# Refining a nanobody against an ArsR family transcriptional regulator

The target is an ArsR family transcriptional regulator from Bacteroidota: MNKHYASRFEEKPCLKSSSDIFRALAHPLRLRICAIIDEKNPACVQEIYDALRIEQSVASQHLRILRQANLVHTRRSGKFVYYLLDYAKLKRAEQIAGLFAGYVS

The starting nanobody, numbered sequentially along its chain like the target: QVQLQESGGGLVQPGGSLRLSCAASGSGVTILLMGWYRQVPGKERELVATIFRRGATIFADSARGRFTISRGNAKNTVYLQMNNLKPEDTAVYYCWSLSDSDVDSYTWGQGTQVTVSS

In silico complex, binder last:
């Protein structure tokens, strides 16, 4: 096999994106954050750290990780910033996982 | 208080399928997350799949593509359809949930045994 072609297919970041999303959500605290955002739809940072009884800085750190994974995004409403789950991103990751396992076979 | 009842485990041959069910009971609460962990004796529990209240799903790498998860919010039920089962899927499968009345702890079921053996 041509080393050049194999490198192109094996190292493409988009082929690994669903795994990165699952790793971002495997942390117990980040999963709880997402559950609160899903329930409130949307949620401000105070609702998140109050519900979890953690410091604002801890909540903000985990929210930044979730934003970097494109699992949450922000919307400004009045003077508050709200977090929303990216449901399309979550649904797409689940569909990719289904196809990867050869469900069609 | 939320209580979880699993069912659907059993013995199956490699390549077979099983469907696990879990019903959450408890009045006056919203179940935010439902899902499944599994545990092989001597090892820590590992995530299998999670489903959000609004239907989005997450699968562990080991379950991705072979298992599906669904949820009925009216009855607070979650289902795990497991296809193409392999001996390494042998474990106790635990239903788990997160409710809005206690967001800092999960509720766990008693577990149901799944055994994949010829």
């Amino acid at each position: 096999m041509n080393k050049h072609y194999a490198s192109r297919f094996e190292e493409k970041p988009c082929l690994k994106s669903s795994s990165d999303i699952f790793r971002a959500l495997a942390h117990p605290l980040r999963l709880r954050i997402c559950a609160i955002i899903d329930e409130k739809n949307p949620a401000c940072v105070q609702e998140i750290y109050d519900a979890l009884r953690i410091e604002q800085s801890v909540a903000s750190q985990h929210l930044r990780i979730l934003r970097q994974a494109n699992l949450v995004h922000t919307r400004r409403s009045g003077k508050f910033v709200y977090y929303l789950l990216d449901y399309a991103k979550l649904k797409r990751a689940e569909q990719i996982a289904g196809l990867f396992a050869g469900y069609v076979s | 208080q939320v209580q979880l009842q699993e069912s659907g485990g059993g013995l199956v041959q490699p390549g077979g399928s099983l469907r696990l069910s879990c019903a959450a009971s408890g009045s006056g609460v919203t179940i935010l997350l439902m899902g499944w962990y599994r545990q092989v004796p001597g090892k820590e529990r590992e995530l299998v799949a999670t489903i959000f209240r609004r239907g989005a799903t997450i699968f562990a790498d080991s379950a991705r593509g072979r298992f599906t998860i669904s949820r009925g919010n009216a009855k607070n039920t979650v289902y795990l359809q497991m296809n193409n089962l392999k001996p390494e899927d042998t474990a106790v499968y635990y239903c788990w949930s997160l409710s809005d009345s206690d967001v800092d702890s999960y509720t766990w079921g008693q577990g149901t045994q799944v055994t994949v053996s010829s």

Every structure and binding effect described here is computed, not measured.

## Step 1: V103T

V103T makes the binder a weaker predicted partner for the target. In CDR3, V103 forms a backbone hydrogen bond with target R32, whereas threonine keeps no stable contact. The binder shifts, and its I58 leaves target F22 and L25. Although the side chains are similar in size, the more polar one may seat this loop less well. The starting design remains the parent, the best design so far.

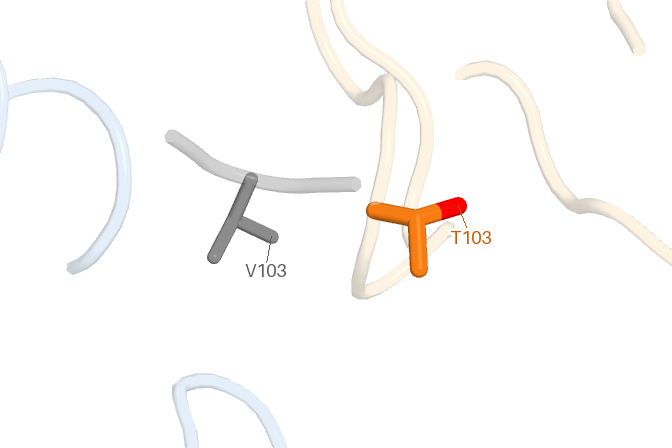
V103T, with no target residue near enough to draw; close-ups show old side chains in gray, new ones in orange and target residues in blue. Throughout, dashed lines are the polar contacts of just the one model drawn; the text follows the consensus of the predictions, so the two can differ.

## Step 2: L98Y/S105D

With L98Y/S105D included, the binder is expected to outbind the parent. In CDR3, L98 lies against target R32, and the larger tyrosine reaches target A35 as well. Position 105 only grazes that arginine, as either serine or aspartate. Elsewhere, binder L47 and A60 meet target F22. The ring's broader surface is a plausible benefit, though neither replacement is tested alone. Both carry forward.

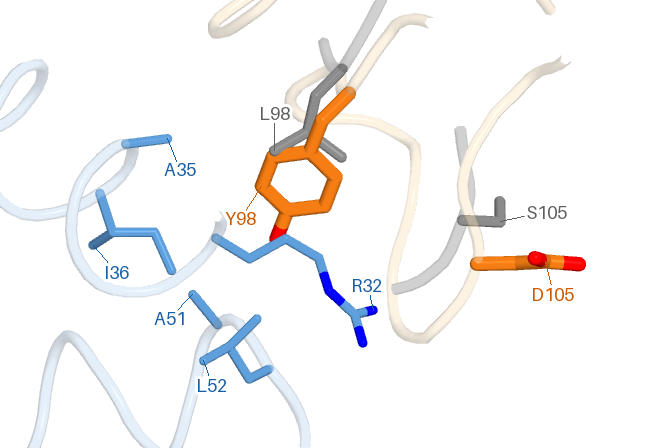
L98Y/S105D beside target R32, A35 and I36.

## Step 3: F52W/Y106E

If F52W/Y106E is tested, it should come out far behind the parent. F52 in CDR2 rests on target L31, C34, A35 and D38, while Y106 in CDR3 packs and hydrogen-bonds with target P28 and R32. The variant has no reliable docked structure. Tryptophan may be too bulky, or glutamate may fail to replace the tyrosine's flat surface. The parent stays.

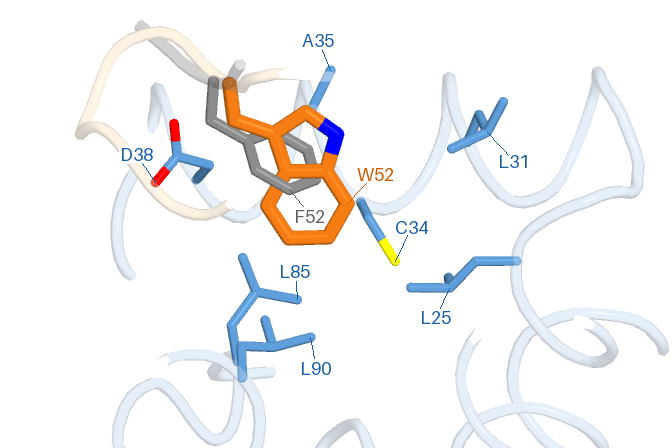
F52W among target L31, C34, A35 and D38.

## Step 4: D104Q

If D104Q is applied, predicted binding goes up. This CDR3 position keeps its backbone hydrogen bond to target R32, and glutamine adds hydrogen bonds to the backbone of target L52 and R53. Its longer, neutral side chain can donate hydrogen bonds, which aspartate normally cannot. That seems to outweigh a lost salt bridge between the binder's own R53 and target E39. D104Q is kept.

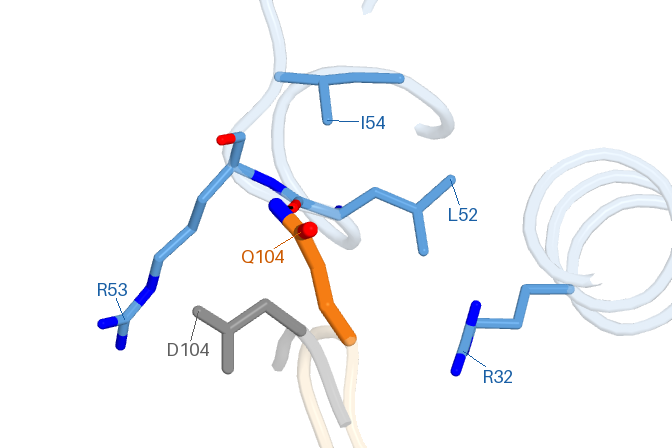
D104Q near target R32, L52 and R53.

## Step 5: L33V/R54T

According to the structural model, L33V/R54T sharply decreases binding. L33 in CDR1 covers target L31 and A35, and R54 in CDR2 hydrogen-bonds with target D38 and E39 and leans on N41. Both replacements are shorter and branch next to the backbone, so either could spoil the fit. The variant cannot be placed with confidence and is dropped.

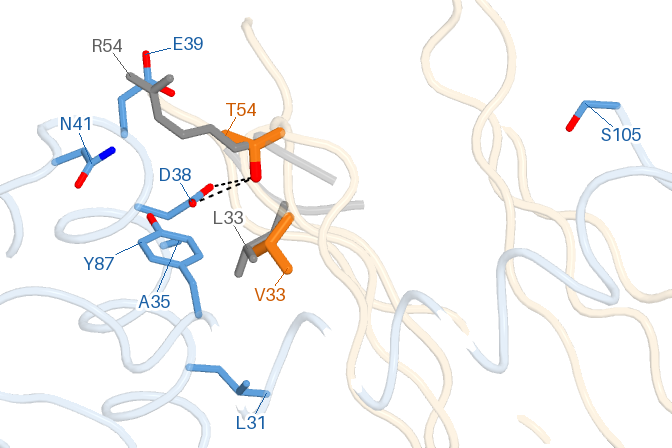
L33V/R54T with target L31, A35, D38, E39 and N41.

## Step 6: R54Y/T57F

According to the prediction, the R54Y/T57F variant binds worse than the parent. Y54 lies against target D38 and Y87 but lacks the arginine's hydrogen bonds. Nearby in CDR2, T57 hardly meets the target, whereas phenylalanine reaches its F22, L25, L90, A93 and E94. The binder shifts, and its F52 leaves target L31 and D38. The new hydrophobic packing apparently fails to repay these losses, and neither replacement is kept.

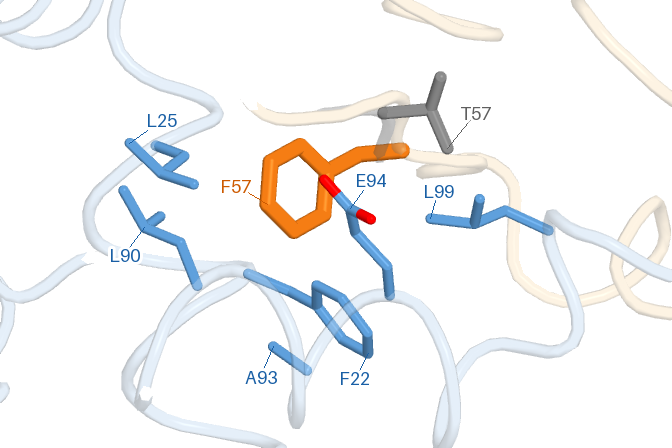
T57F facing target F22, L25, L90, A93 and E94.

## Step 7: R54D

R54D makes the binder's predicted hold on the target much weaker. The arginine's contacts with target D38, E39 and N41 disappear, and the binder docks differently, with D54 forming a salt bridge to target R32. A negative charge is probably repelled at the original, acidic site. A new salt bridge is little comfort when the pose has changed, and the parent stands.

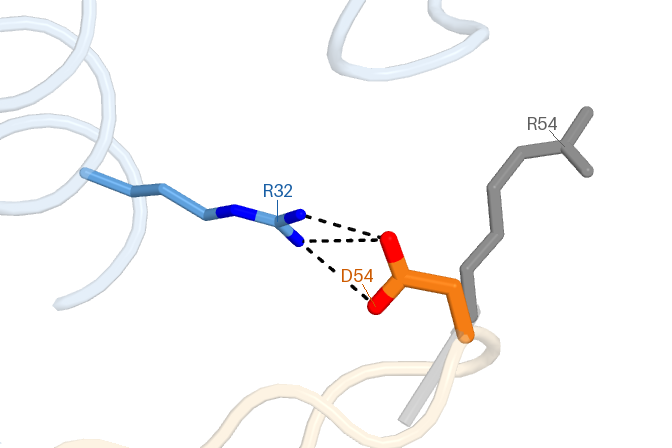
R54D and target R32, with the old binder laid onto the new pose.

## Step 8: R53Q/R54S

As long as R53Q/R54S is included, the binder is predicted to outbind the parent. Both CDR2 positions keep their backbone hydrogen bonds to target D38. Serine gives up the arginine's reach to target E39 and N41, but its hydroxyl bonds to D38. This acidic patch thus appears not to need positive charge, and a small, well-placed donor may be enough. The pair is adopted, with the credit shared.

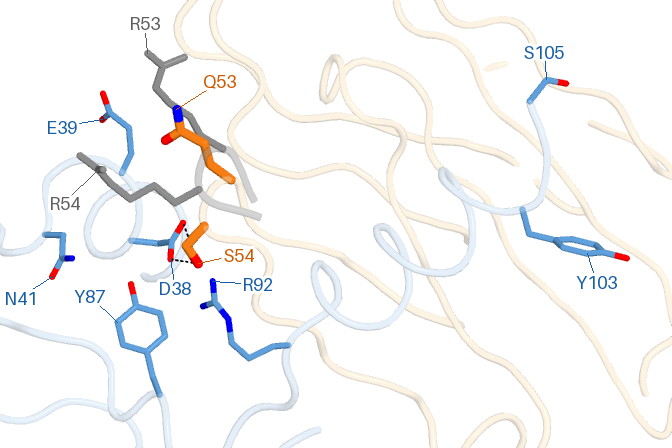
R53Q/R54S beside target D38, E39 and N41.

## Step 9: S54G/Y106S

If S54G/Y106S is tested, it is expected to trail the parent by a wide margin. Glycine removes the hydroxyl that bonds to target D38, and serine at 106 removes the ring that lies on target R32. No dependable pose emerges, and either loss could be responsible. The parent is unchanged.

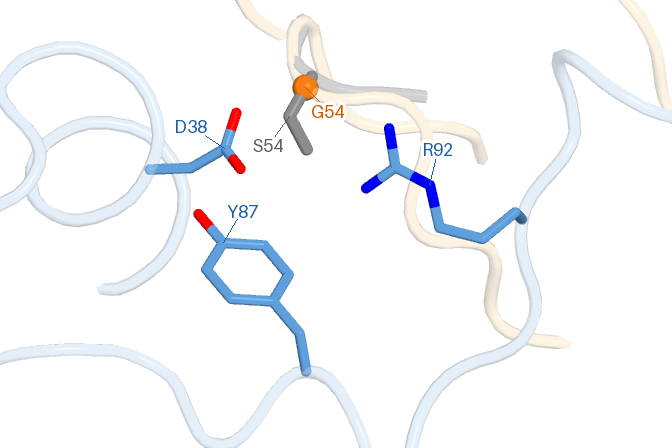
S54G near target D38 and Y87, laid onto the parent's pose.

## Step 10: L32I

If L32I is applied, computed binding falls steeply. L32 in CDR1 touches target E39, and isoleucine keeps that contact and adds target A35, while binder V103 loses target L52. These small changes do not explain so large a drop. Leucine is retained.

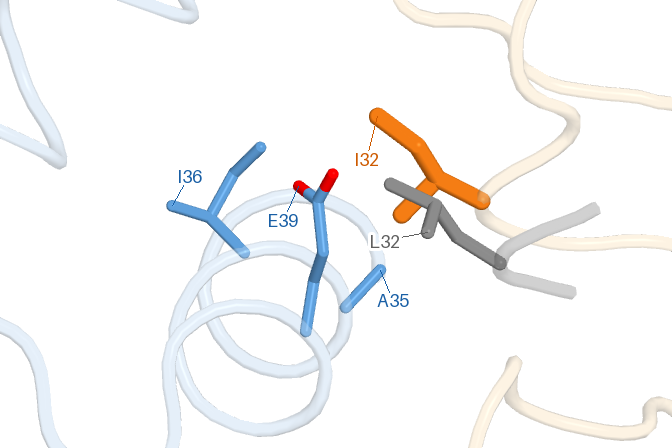
L32I against target A35, I36 and E39.

## Step 11: L33V/Y98P

According to the model, L33V/Y98P greatly decreases binding. The shorter V33 still touches target A35 but no longer L31. P98 stays against target R32, though proline constrains the backbone and may reshape CDR3. The binder shifts, losing the backbone hydrogen bonds from its Q53 to target D38 and its Q104 to target R32. Both variants containing L33V fare badly, but neither isolates it. The pair is discarded.

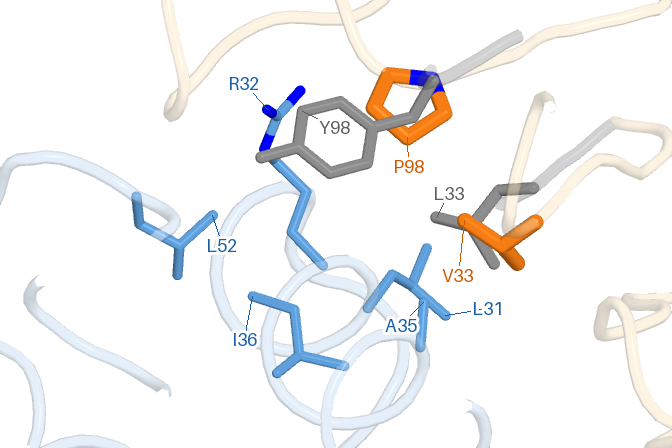
L33V/Y98P near target L31, R32 and A35.

## Step 12: L32V/Y106K

The L32V/Y106K variant is predicted to bind far worse than the parent. Valine shortens the side chain that meets target E39, and lysine puts a positive charge where the tyrosine lies against target R32, also positive. Lost reach or repulsion could each explain why no convincing complex forms. The parent stays.

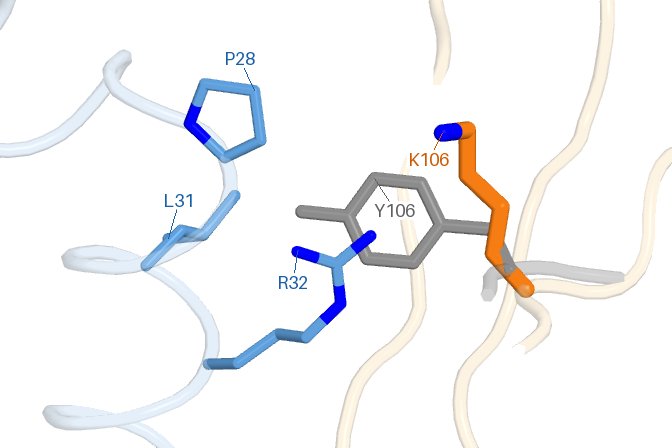
Y106K by target P28, L31 and R32, laid onto the parent's pose.

## Step 13: F52K/F59Y

F52K/F59Y makes the binder much poorer in predicted binding. F52 covers target C34, A35 and D38, whereas F59, also in CDR2, only brushes target F22. The variant finds no trustworthy pose. Placing a charged lysine on a largely nonpolar patch is the likelier cause, even with target D38 nearby, but F59Y cannot be cleared. Neither is kept.

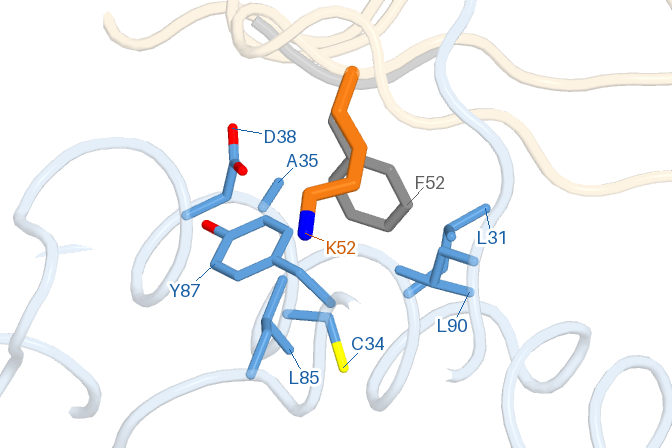
F52K by target C34, A35 and D38, laid onto the parent's pose.

## Step 14: A56I/V103L

With A56I/V103L included, the binder is expected to outbind the parent. In CDR2, I56 presents more hydrophobic surface to the same target residues as alanine, Y87 and L90. In CDR3, position 103 moves from target L52 and R53 to A51. The pose shifts: binder L32 gains target A35 and I36, and binder I58 gains target F22, though binder Q104 loses its hydrogen bonds to target L52 and R53. Fuller nonpolar packing may drive the gain, and both replacements carry forward.

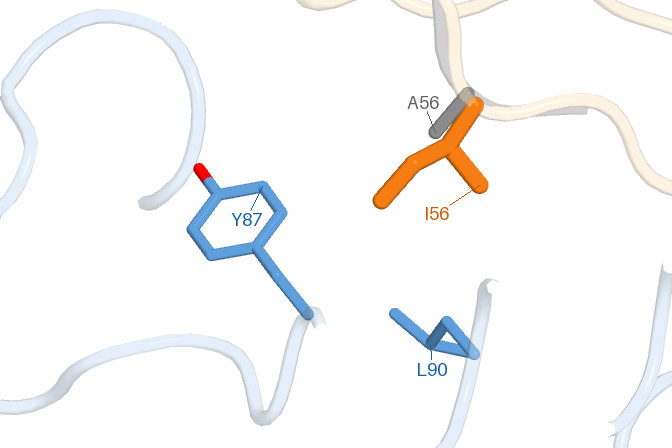
A56I against target Y87 and L90, with the old binder laid onto the new pose.

## Step 15: Q104G

If Q104G is tested, it should come out behind the parent. Glycine preserves the backbone hydrogen bond to target R32. It loses the glutamine's bond to the backbone of target A51 and its packing against target L52 and R53. As in step 4, the glutamine side chain appears to contribute in its own right, and it stays.

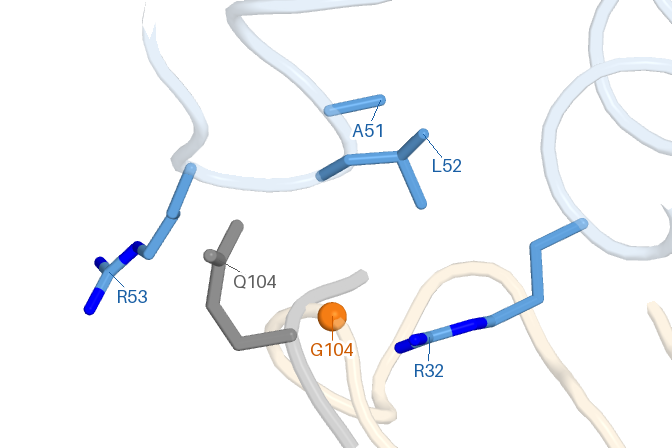
Q104G near target R32, A51, L52 and R53.

## Step 16: F52L

If F52L is applied, predicted binding goes down. Phenylalanine spans target L31, C34, A35 and D38, but leucine reaches only D38. Binder T50 picks up target L31, evidently without making up the difference. Hydrophobic character alone seems insufficient without the ring's size and shape, so F52 remains.

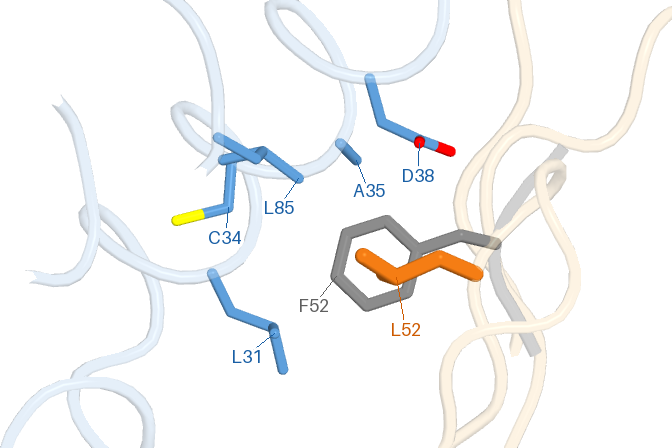
F52L among target L31, C34, A35 and D38.

## Step 17: Q53R/S54K

According to the structural model, Q53R/S54K decreases binding. Binder R53 forms a salt bridge with target E39, and K54 packs on target D38 and bonds to its backbone. However, both positions lose their own backbone hydrogen bonds to D38, and the serine's hydroxyl is gone. Matching charges seems to matter less here than close hydrogen-bond geometry. The parent is retained.

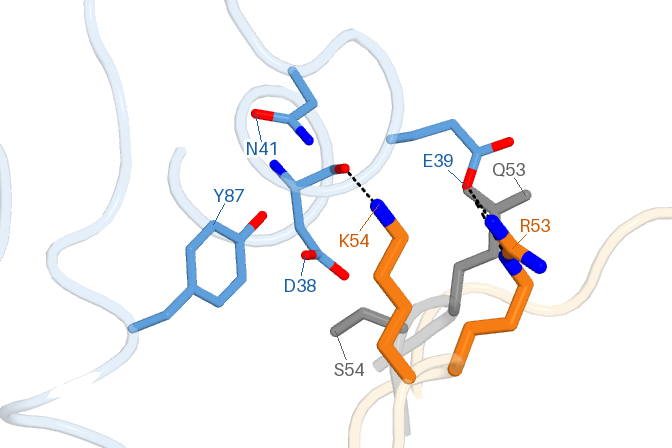
Q53R/S54K beside target D38, E39 and N41.

## Step 18: F52L/S54T

According to the prediction, the F52L/S54T variant binds far worse than the parent. The binder's leucine again reaches only target D38. Threonine still hydrogen-bonds to D38, but the backbone bonds from binder positions 53 and 54 vanish, and binder L32 leaves target A35 and I36. Since F52L alone costs less, threonine's extra methyl group probably adds to the damage in this setting. The pair is not adopted.

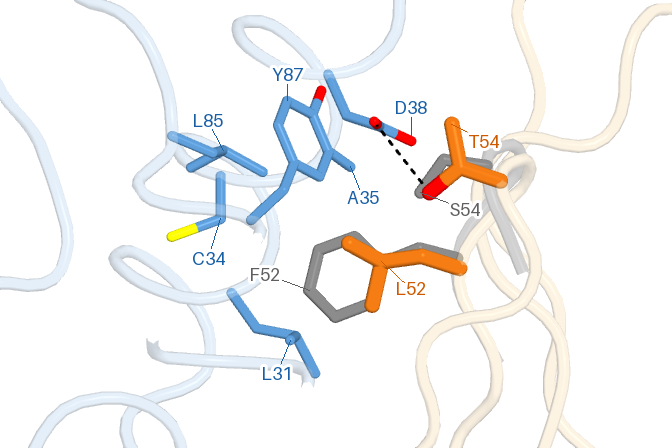
F52L/S54T near target L31, C34, A35 and D38.

## The resulting design

The best design comes from step 14 and carries R53Q/R54S/A56I/L98Y/V103L/D104Q/S105D. It has a confidently modelled interface and is predicted to bind far better than the start.

Its sequence: QVQLQESGGGLVQPGGSLRLSCAASGSGVTILLMGWYRQVPGKERELVATIFQSGITIFADSARGRFTISRGNAKNTVYLQMNNLKPEDTAVYYCWSYSDSDLQDYTWGQGTQVTVSS

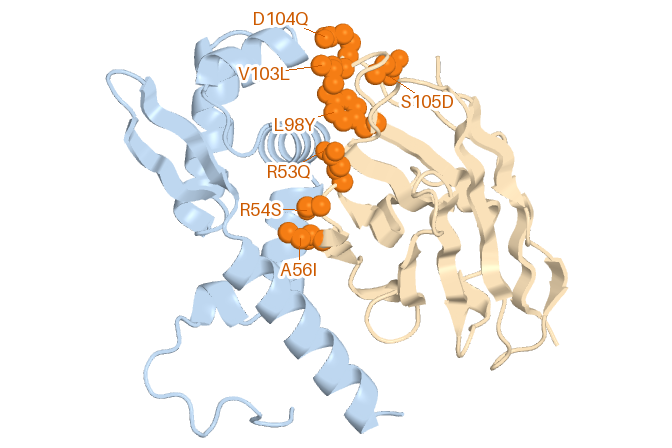
The final complex, with the target in pale blue, the binder in pale orange and side chains that differ from the start as orange spheres.

## What this target wants

The predictions favor nonpolar cover for the target helix bearing L31, C34 and A35, supplied by binder F52, L33 and W96, with L32 alongside. The evidence is most direct for phenylalanine at 52 and leucine at 32, where even conservative single replacements lower predicted binding. Binder I56 covers target Y87 and L90, while binder L47, I58 and A60 gather around target F22.

At target D38, they favor neutral, polar Q53 and S54 on the binder, with their backbone hydrogen bonds intact. Around target R32, they favor binder tyrosines at 98 and 106 and glutamine at 104, with a hydrophobic residue at 103 reaching toward target A51. Support for both tyrosines comes only from paired replacements.

The predictions argue against a negative charge at binder position 54, and against trading away packing or backbone hydrogen bonds for a salt bridge. They also discourage side chains that branch next to the backbone at 32, 33 and 54, although only L32I shows this alone.